# Reshaping a minibinder around a loop tryptophan

A tryptophan on a loop of the target, a YdhG-like domain-containing protein from Micrococcales, offered a broad aromatic ring for a helical, 89-residue minibinder to close around. All structures and effects described here came from a structure prediction model, not from measurement, and real binding may differ.

Target sequence (possibly one domain of the protein): MVEAGASQTDVDHFVAALAQGWQREACARLLTDTRATPGLAEHLKWGQPYFSHAGAAVTKWFCANDWVNVYFFRGRELPDPALLFASSNNERMLTVKVTADLDLDRRAFRELVRAAAALAGRTSAAN

Starting binder sequence: MTLEESKKKHIEAAAEVIKKNPNLSDDKKLGLALFYSEIFGFDYEEFKKNFGPYFPNMSREEIEKRAKKLAKKMDLEELDKLKDKYNKQ

Structure prediction before any mutation:
């Protein structure tokens, strides 16, 4: 871990601007749990949160009216013992689909993000 | 930015890639349109409103038939790069 941050980011502003209360609360938890993995860069890409590590994509969110999809670009390569990923036929990327009624296992989600970041770091030339 | 503004921005960016990319295959163009339609929960009428003009010779049945195959190969990182390339020029 390089540094603990307290400053507001574009992603913080995105979450605060969500009109639906359930979505703001869910995204606030997702953000906290994503940030539990050190070293992630955060941006908005096309108005949706995007997270990277060592220059490589880790996750991207898509907030729609009835859900928040958290895409893991290399989800098929990640262990998912808590079965967080939604069913998919995609060969590489997988999604955690968050709805108003979902009680997401937050510890498992943090572990999934940590593994995704580690995977992204292994493909970086910076090693 | 609001959620609706973000959705509109994504849809418009996808449409620009579809309109302006002579080298992008029809499958890639349709895959991009279908991906964002699924993400934002579009039914067929919403898909047609937002993307229909770019696929004038493709029936609903053909779109639905190809959607399953295209979802299998969808690569969000590639789509983001395409949007960046054709919406920053």
């Amino acid at each position: 871990m390089v540094e603990a941050g307290a400053s507001q980011t574009d992603v913080d502003h995105f979450v605060a601007a969500l009109a639906q209360g359930w979505q703001r609360e869910a995204c606030a938890r997702l953000l906290t749990d994503t940030r539990a993995t050190p070293g992630l860069a955060e941006h908005l890409k096309w108005g949706q949160p995007y997270f990277s590590h060592a220059g490589a994509a880790v996750t991207k969110w898509f907030c729609a009216n009835d859900w928040v999809n958290v895409y893991f670009f290399r989800g098929r390569e990640l262990p998912d013992p808590a079965l967080l990923f939604a069913s998919s036929n995609n060969e590489r990327m997988l999604t955690v689909k968050v709805t108003a009624d979902l009680d997401l296992d937050r510890r498992a989600f943090r572990e999934l993000v940590r593994a995704a970041a580690a995977l992204a770091g292994r493909t970086s030339a910076a090693n | 930015m609001t959620l609706e503004e973000s959705k509109k921005k994504h849809i418009e960016a996808a449409a620009e890639v579809i309109k302006k990319n002579p080298n992008l295959s029809d499958d890639k163009k349709l895959g991009l349109a279908l991906f964002y339609s699924e993400i934002f929960g579009f039914d067929y009428e919403e898909f047609k409103k937002n993307f229909g003009p770019y696929f004038p010779n493709m029936s609903r049945e053909e779109i639905e038939k190809r959607a399953k195959k295209l979802a299998k190969k969808m690569d969000l990182e590639e789509l983001d790069k395409l949007k960046d390339k054709y919406n920053k020029q």

That tryptophan, the target's W46, lay against the binder's helices 1 and 5. Binder helices 2 and 5 covered the target's aromatic strand residues F62 and Y71, while helix 4 ran along the target loop from N89 to M93. Each mutant carried several swaps in the binder and was compared with the running best, initially the starting design.

## Helix 1 and the tryptophan loop

The mutant L3→G + Y36→F was predicted to diminish binding. Binder L3 had rested on the target's C63 and A64, and binder Y36 on the target's F62. Glycine removed a hydrophobic side chain and phenylalanine removed a hydroxyl, but the model could not place the mutant reliably, so its new contacts were unknown.

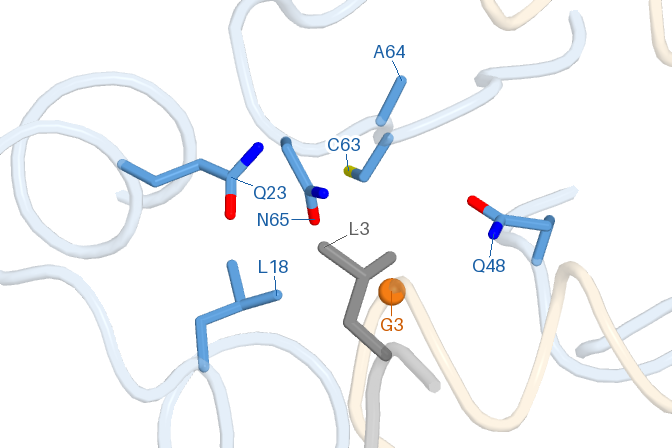
L3→G overlaid on the earlier pose near target L18, C63 and A64, with the old side chain gray, the new one orange and target residues blue. Throughout, dashed lines are the polar contacts of just the one model drawn; some don't hold up in repeat predictions, and the text doesn't count them.

With A13→S + K68→R, predicted binding diminished sharply, and no dependable pose emerged. The methyl of binder A13 had touched the target's W46, a nonpolar contact that serine may suit less well. Binder K68 had bonded to the target's N89 through its backbone, which arginine could also do in principle.

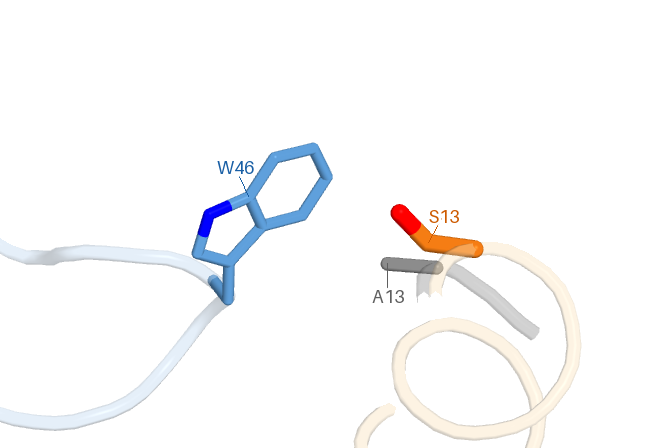
A13→S overlaid on the earlier pose beside target W46.

S6→L + L76→R was predicted to diminish binding greatly, leaving the binder's position uncertain. Binder S6 had hydrogen-bonded to the target's Q48 and the backbone of W46 and G47, which a leucine side chain cannot do. Binder L76 had nestled among the target's K60, F62, Y71, F73 and M93, probably a poor home for a positive charge.

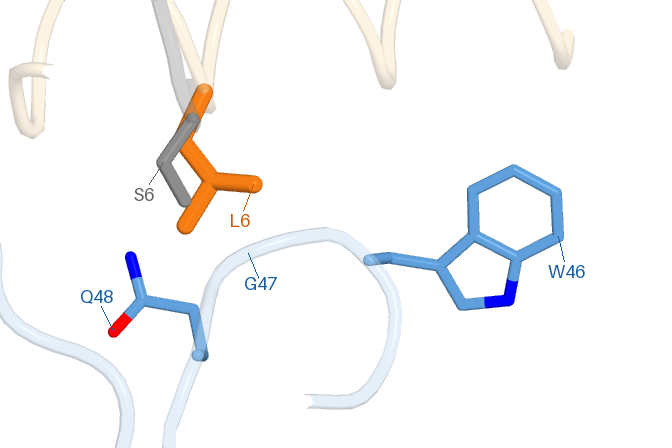
S6→L overlaid on the earlier pose beside target W46, G47 and Q48.

A large drop in binding was also predicted for L3→E + E38→R + N87→H, which found no trustworthy placement. The swaps put a charge on the binder leucine that had met the target's C63 and A64, reversed a charge that only grazed the target's W67, and enlarged a side chain lying on its W46. Any of them could have contributed.

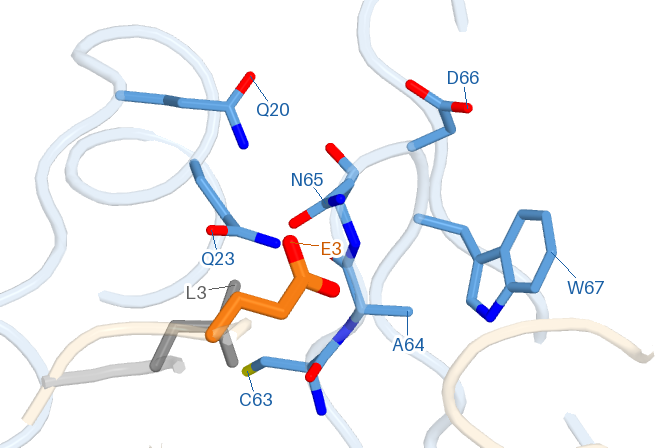
L3→E overlaid on the earlier pose near target Q23, C63, A64 and N65.

E4→T + K83→S was expected to diminish binding severely, and its pose was unresolved. Binder E4 had only brushed the target's N65. Binder K83 had lain on the target's W46, close to the like charge of the target's K60. Serine removed that charge but also the long carbon chain, which may have mattered more.

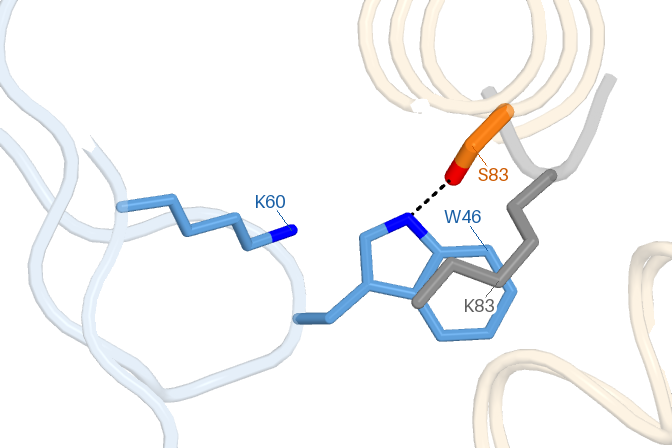
K83→S with target W46 and K60.

## The aromatic strands and their neighbours

For Y36→L + A71→G, the model predicted greatly diminished binding and offered no firm pose. Leucine replaced the binder ring that had met the target's F62. Binder A71 had made a backbone hydrogen bond to the target's N90; glycine retains the atoms for this, but its flexibility could have loosened helix 4.

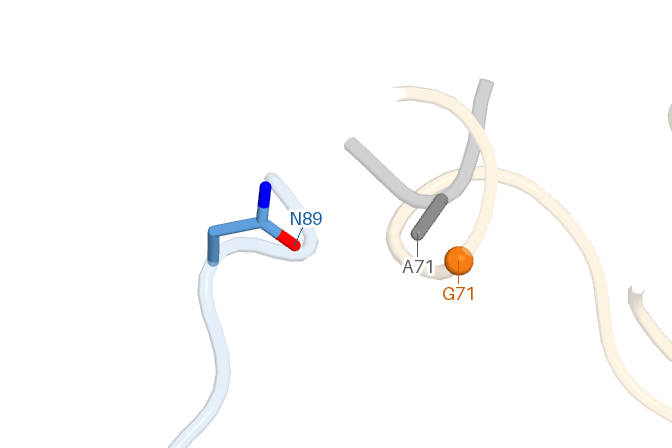
A71→G overlaid on the earlier pose beside target N89.

Binding was predicted to diminish steeply with E4→R + I39→L + L76→M, whose docking was uncertain. Beyond the charge reversal at the edge, the swaps looked mild. However, binder I39 and L76 had both pressed on the target's F62 and Y71, where side-chain shape may count as much as hydrophobicity.

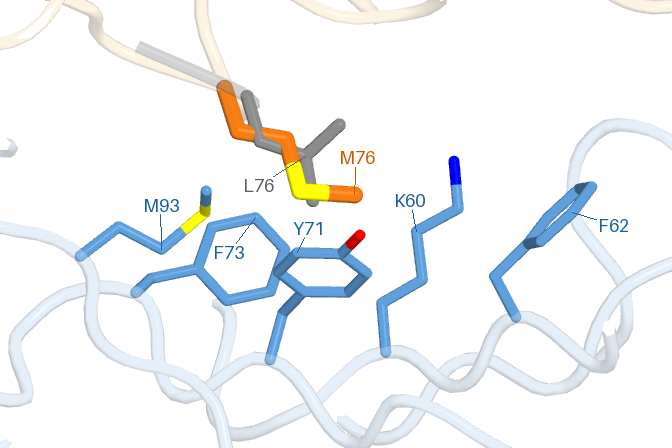
L76→M with target K60, F62, Y71, F73 and M93.

I39→V + M74→I was predicted to boost binding. Like the isoleucine before it, binder V39 sat on the target's F62 and Y71 and made a backbone hydrogen bond to W67. Binder I74 kept methionine's contact with the target's M93 and its backbone bond to N90, while binder L3 newly reached the target's L18. The compact, beta-branched side chains may have fitted more snugly, though neither was tested alone. This mutant became the running best.

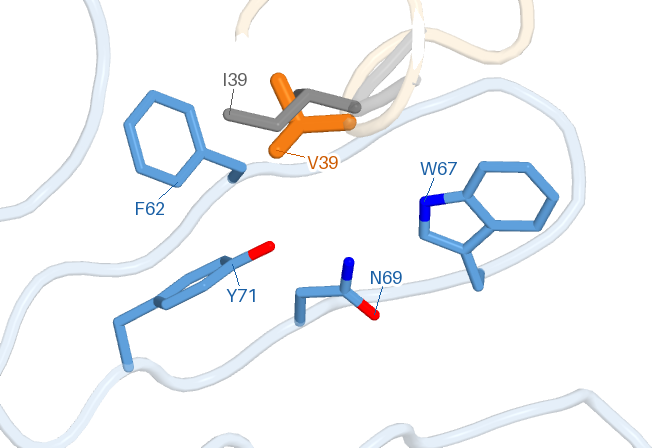
I39→V with target F62, W67, N69 and Y71.

The pair A13→Y + E77→M diminished predicted binding drastically, and no credible pose remained. Tyrosine may have been too bulky for the space that binder A13 had occupied against the target's W46. Methionine removed the charge from binder E77, which had leaned on the target's F73.

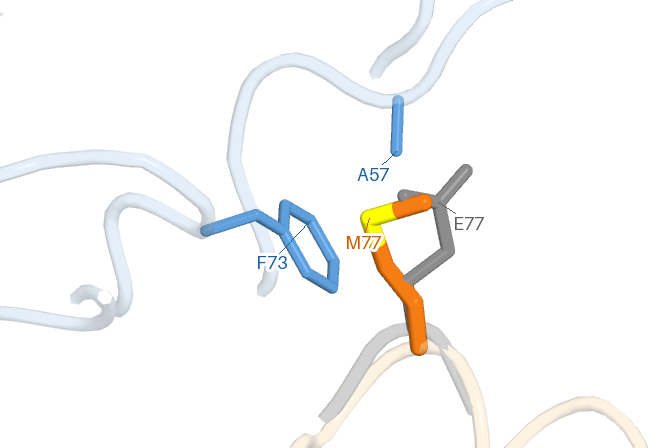
E77→M with target A57 and F73.

L3→F + K72→L + D84→E was predicted to diminish binding heavily, with no settled arrangement. A rigid ring replaced the binder leucine on the target's L18 and C63. Binder K72 had touched the target's N89 and paired backbones with E91. Binder D84 had formed a salt bridge with the target's K45 and a hydrogen bond to W46, and the longer glutamate might have overshot them.

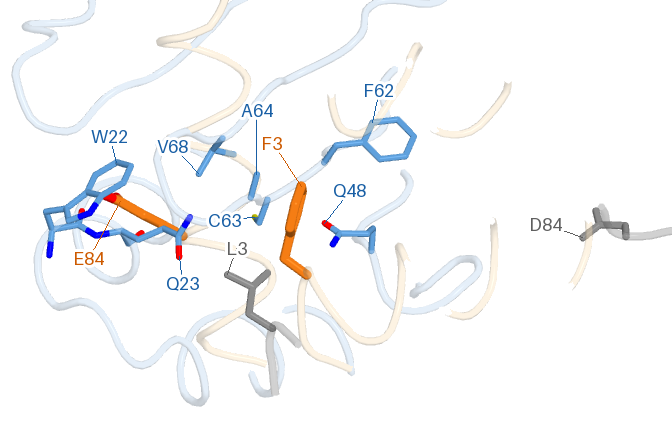
L3→F and D84→E overlaid on the earlier pose, with target residues including Q48, F62, C63 and A64.

## Helix 5 and the target's lysines

Expected binding diminished sharply for I74→Y + D80→V + D84→E, which could not be positioned with confidence. Valine could not reproduce the salt bridge from binder D80 to the target's K60. The mutant also lengthened the acid facing the target's K45 and put a large ring where binder I74 had met the target's M93.

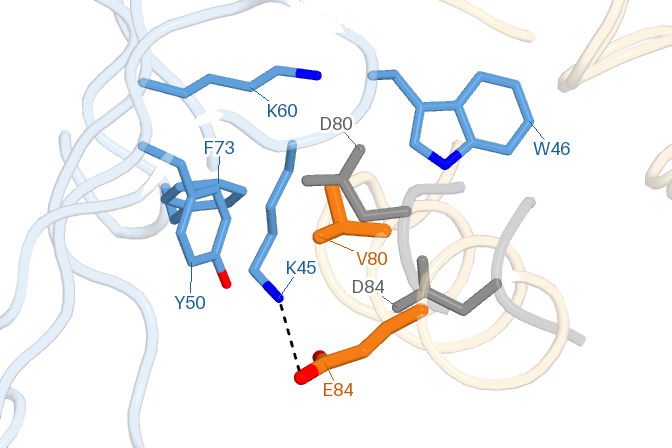
D80→V and D84→E with target K45, W46, Y50 and K60.

A13→D + V39→A was predicted to diminish binding by a wide margin, again without a reliable pose. Aspartate put a charge where the binder had touched the target's W46, and alanine probably left too little side chain to cover the target's F62 and Y71. Serine, tyrosine and aspartate at binder position 13 had now all fared badly, always alongside another swap.

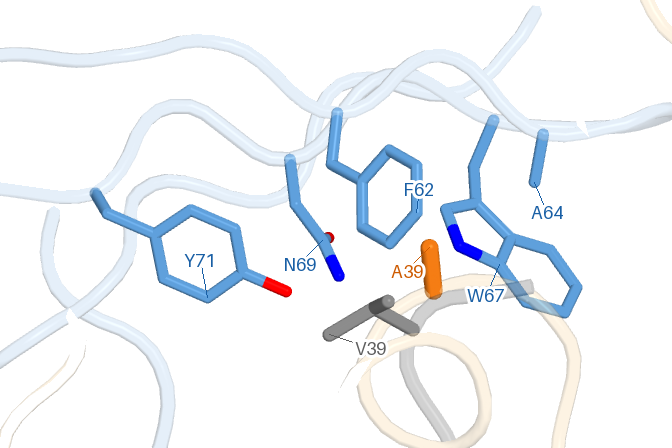
V39→A with target F62, A64, W67 and Y71.

The model predicted that F42→L + D80→E + K83→M would boost binding. Binder E80 preserved the salt bridge to the target's K60. Binder M83 still lay on the target's W46 but no longer brought a positive charge near K60, a plausible source of the gain: unlike serine, methionine dropped the charge and kept a long side chain. Binder position 42 had no consistent target contact before or after. Although binder M1 left the target's G47 and binder H10 left its F62, all three swaps entered the running best.

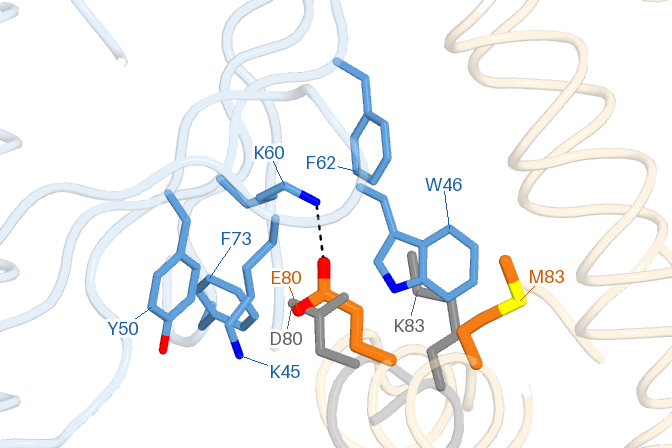
D80→E and K83→M with target K45, W46, Y50 and K60.

## The tryptophan loop and the far side of the site

K9→L + H10→N boosted predicted binding. Binder L9 took over lysine's place on the target's W46, offering the ring a wholly nonpolar partner. Binder H10 had rested against that tryptophan, whereas N10 hydrogen-bonded to its backbone. Elsewhere, binder D75 gained a salt bridge with the target's R92 and binder E80 settled against the target's K60, while binder K68 lost its backbone bond to the target's N89. The gain could not be assigned to one swap, and both were carried into the running best.

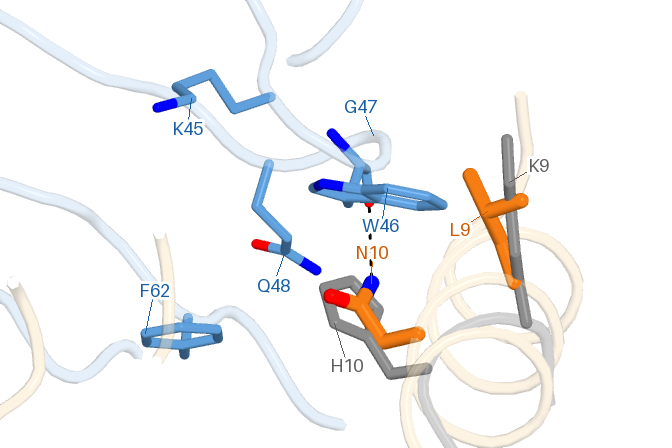
K9→L and H10→N with target K45, W46, G47 and Q48.

V39→G + I74→D + D84→L was predicted to diminish binding greatly. The binder shifted, and its G39 paired backbones with the target's N65 instead of covering F62 and Y71. Binder D74 kept the backbone bond to the target's N90 and gained a hydrogen bond to S88, but gave up M93. Binder L84 traded the salt bridge with the target's K45 for contact with Y50. Binder F35 also left the target's M93, and binder K81 approached the like charge of the target's R92. The new contacts apparently could not replace the hydrophobic and charged ones lost.

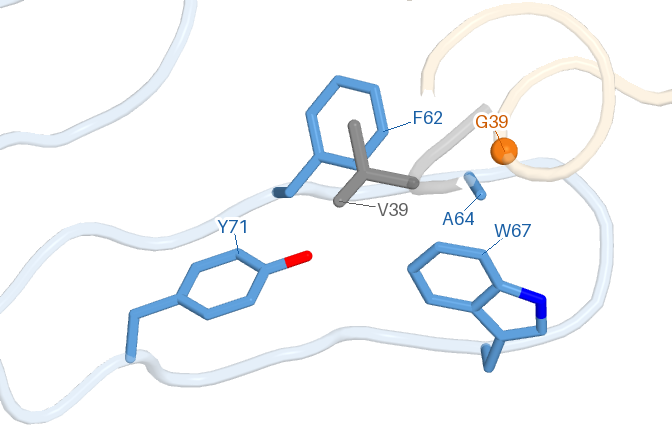
V39→G with target F62, A64, W67 and Y71.

With L9→H + K73→Q, binding was predicted to diminish. Binder H9 still lay on the target's W46, though as a more polar partner than leucine. Binder K73 had rested against the target's E91 and formed a salt bridge with it, while neutral glutamine only skimmed N90 and E91. The lost charge pair was a likely cost.

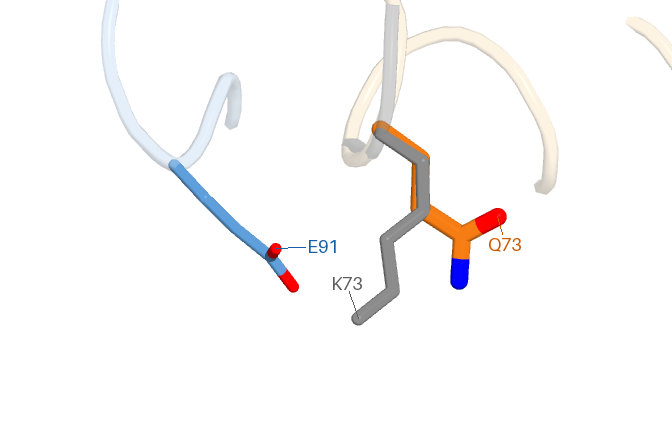
K73→Q beside target E91.

## The tip of helix 1

L3→W + L9→W brought a prediction of greatly diminished binding. Binder L3 had by then been touching the target's F14, L18 and C63; tryptophan lost F14 and spread onto A64 and N65. Binder W9 stayed on the target's W46. Binder L76 gained the target's M93, while binder E80 lay less closely against the target's K60. These changes did not clearly explain so large a drop, though two bulky rings may have strained the fit.

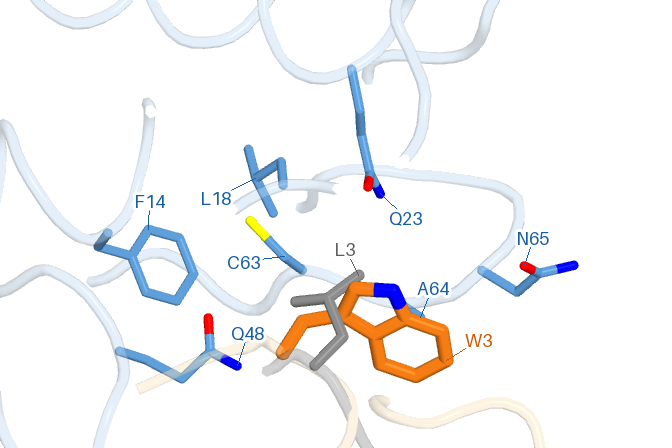
L3→W with target F14, L18, C63, A64 and N65.

The model expected L3→G + K73→I to diminish binding. Glycine gave up the binder's hold on the target's F14, L18 and C63, and isoleucine, like glutamine before it, could not form the salt bridge to the target's E91. New contacts from binder F40 to the target's A64 and from binder K72 to the target's E91 apparently did not compensate.

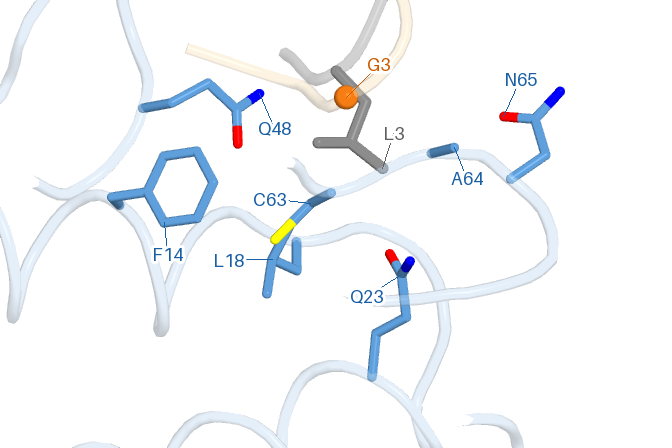
L3→G with target F14, L18, C63 and A64.

L3→I + E77→L left predicted binding essentially unchanged. Binder I3 kept the target's L18 and C63 and exchanged F14 for A64, while binder L77 lay on the target's F73 as glutamate had. Binder L76 again gained the target's M93, and binder E80 again eased away from the target's K60. Both positions seemed to tolerate these aliphatic side chains, but the running best stayed as it was.

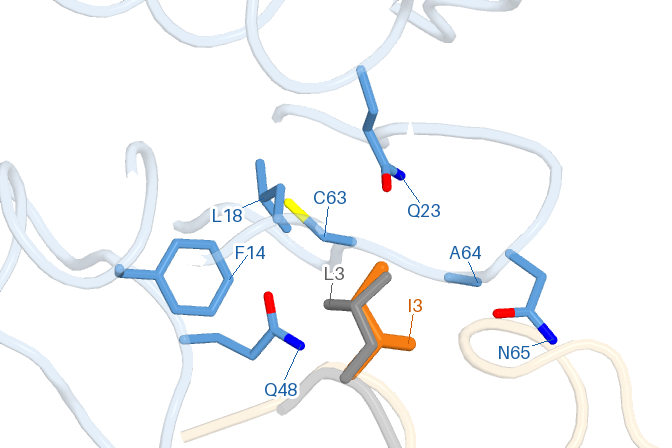
L3→I with target F14, L18, C63 and A64.

## What the target favored

The best design overall carried K9→L + H10→N + I39→V + F42→L + M74→I + D80→E + K83→M. It was predicted to bind far better than the starting design, with a confidently modelled interface.

Final binder sequence: MTLEESKKLNIEAAAEVIKKNPNLSDDKKLGLALFYSEVFGLDYEEFKKNFGPYFPNMSREEIEKRAKKLAKKIDLEELEKLMDKYNKQ

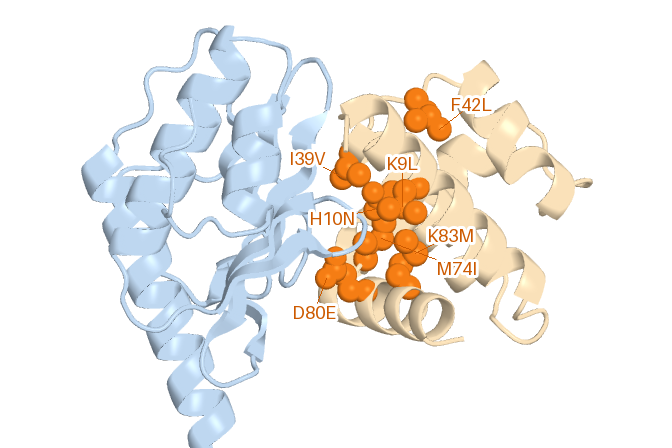
The final complex, with the target pale blue, the binder pale orange and the side chains that differ from the start as orange spheres.

Because swaps always came in groups, the preferences at single positions were inferences. Around the target's W46, the predictions favored a largely nonpolar cradle of binder L9, a small A13 and an uncharged M83, edged by N87. Small polar side chains at binder positions 6 and 10 supplied hydrogen bonds to the same loop.

Over the target's F62 and Y71, they favored closely fitted hydrophobic side chains: binder F35, Y36, V39 and L76, with F40 on F62 and I74 on the nearby M93. Leucine or isoleucine suited binder position 3, against the target's L18 and C63. Complementary charges completed the interface, with binder E80 and D84 facing the target's K60 and K45, binder K73 facing its E91, and binder D75 facing its R92.

The predictions argued against bulky rings at binder positions 3, 9, 13 and 74, against shrinking position 3 to glycine or position 39 below valine, and against placing charges in the hydrophobic contacts or removing them from the salt bridges.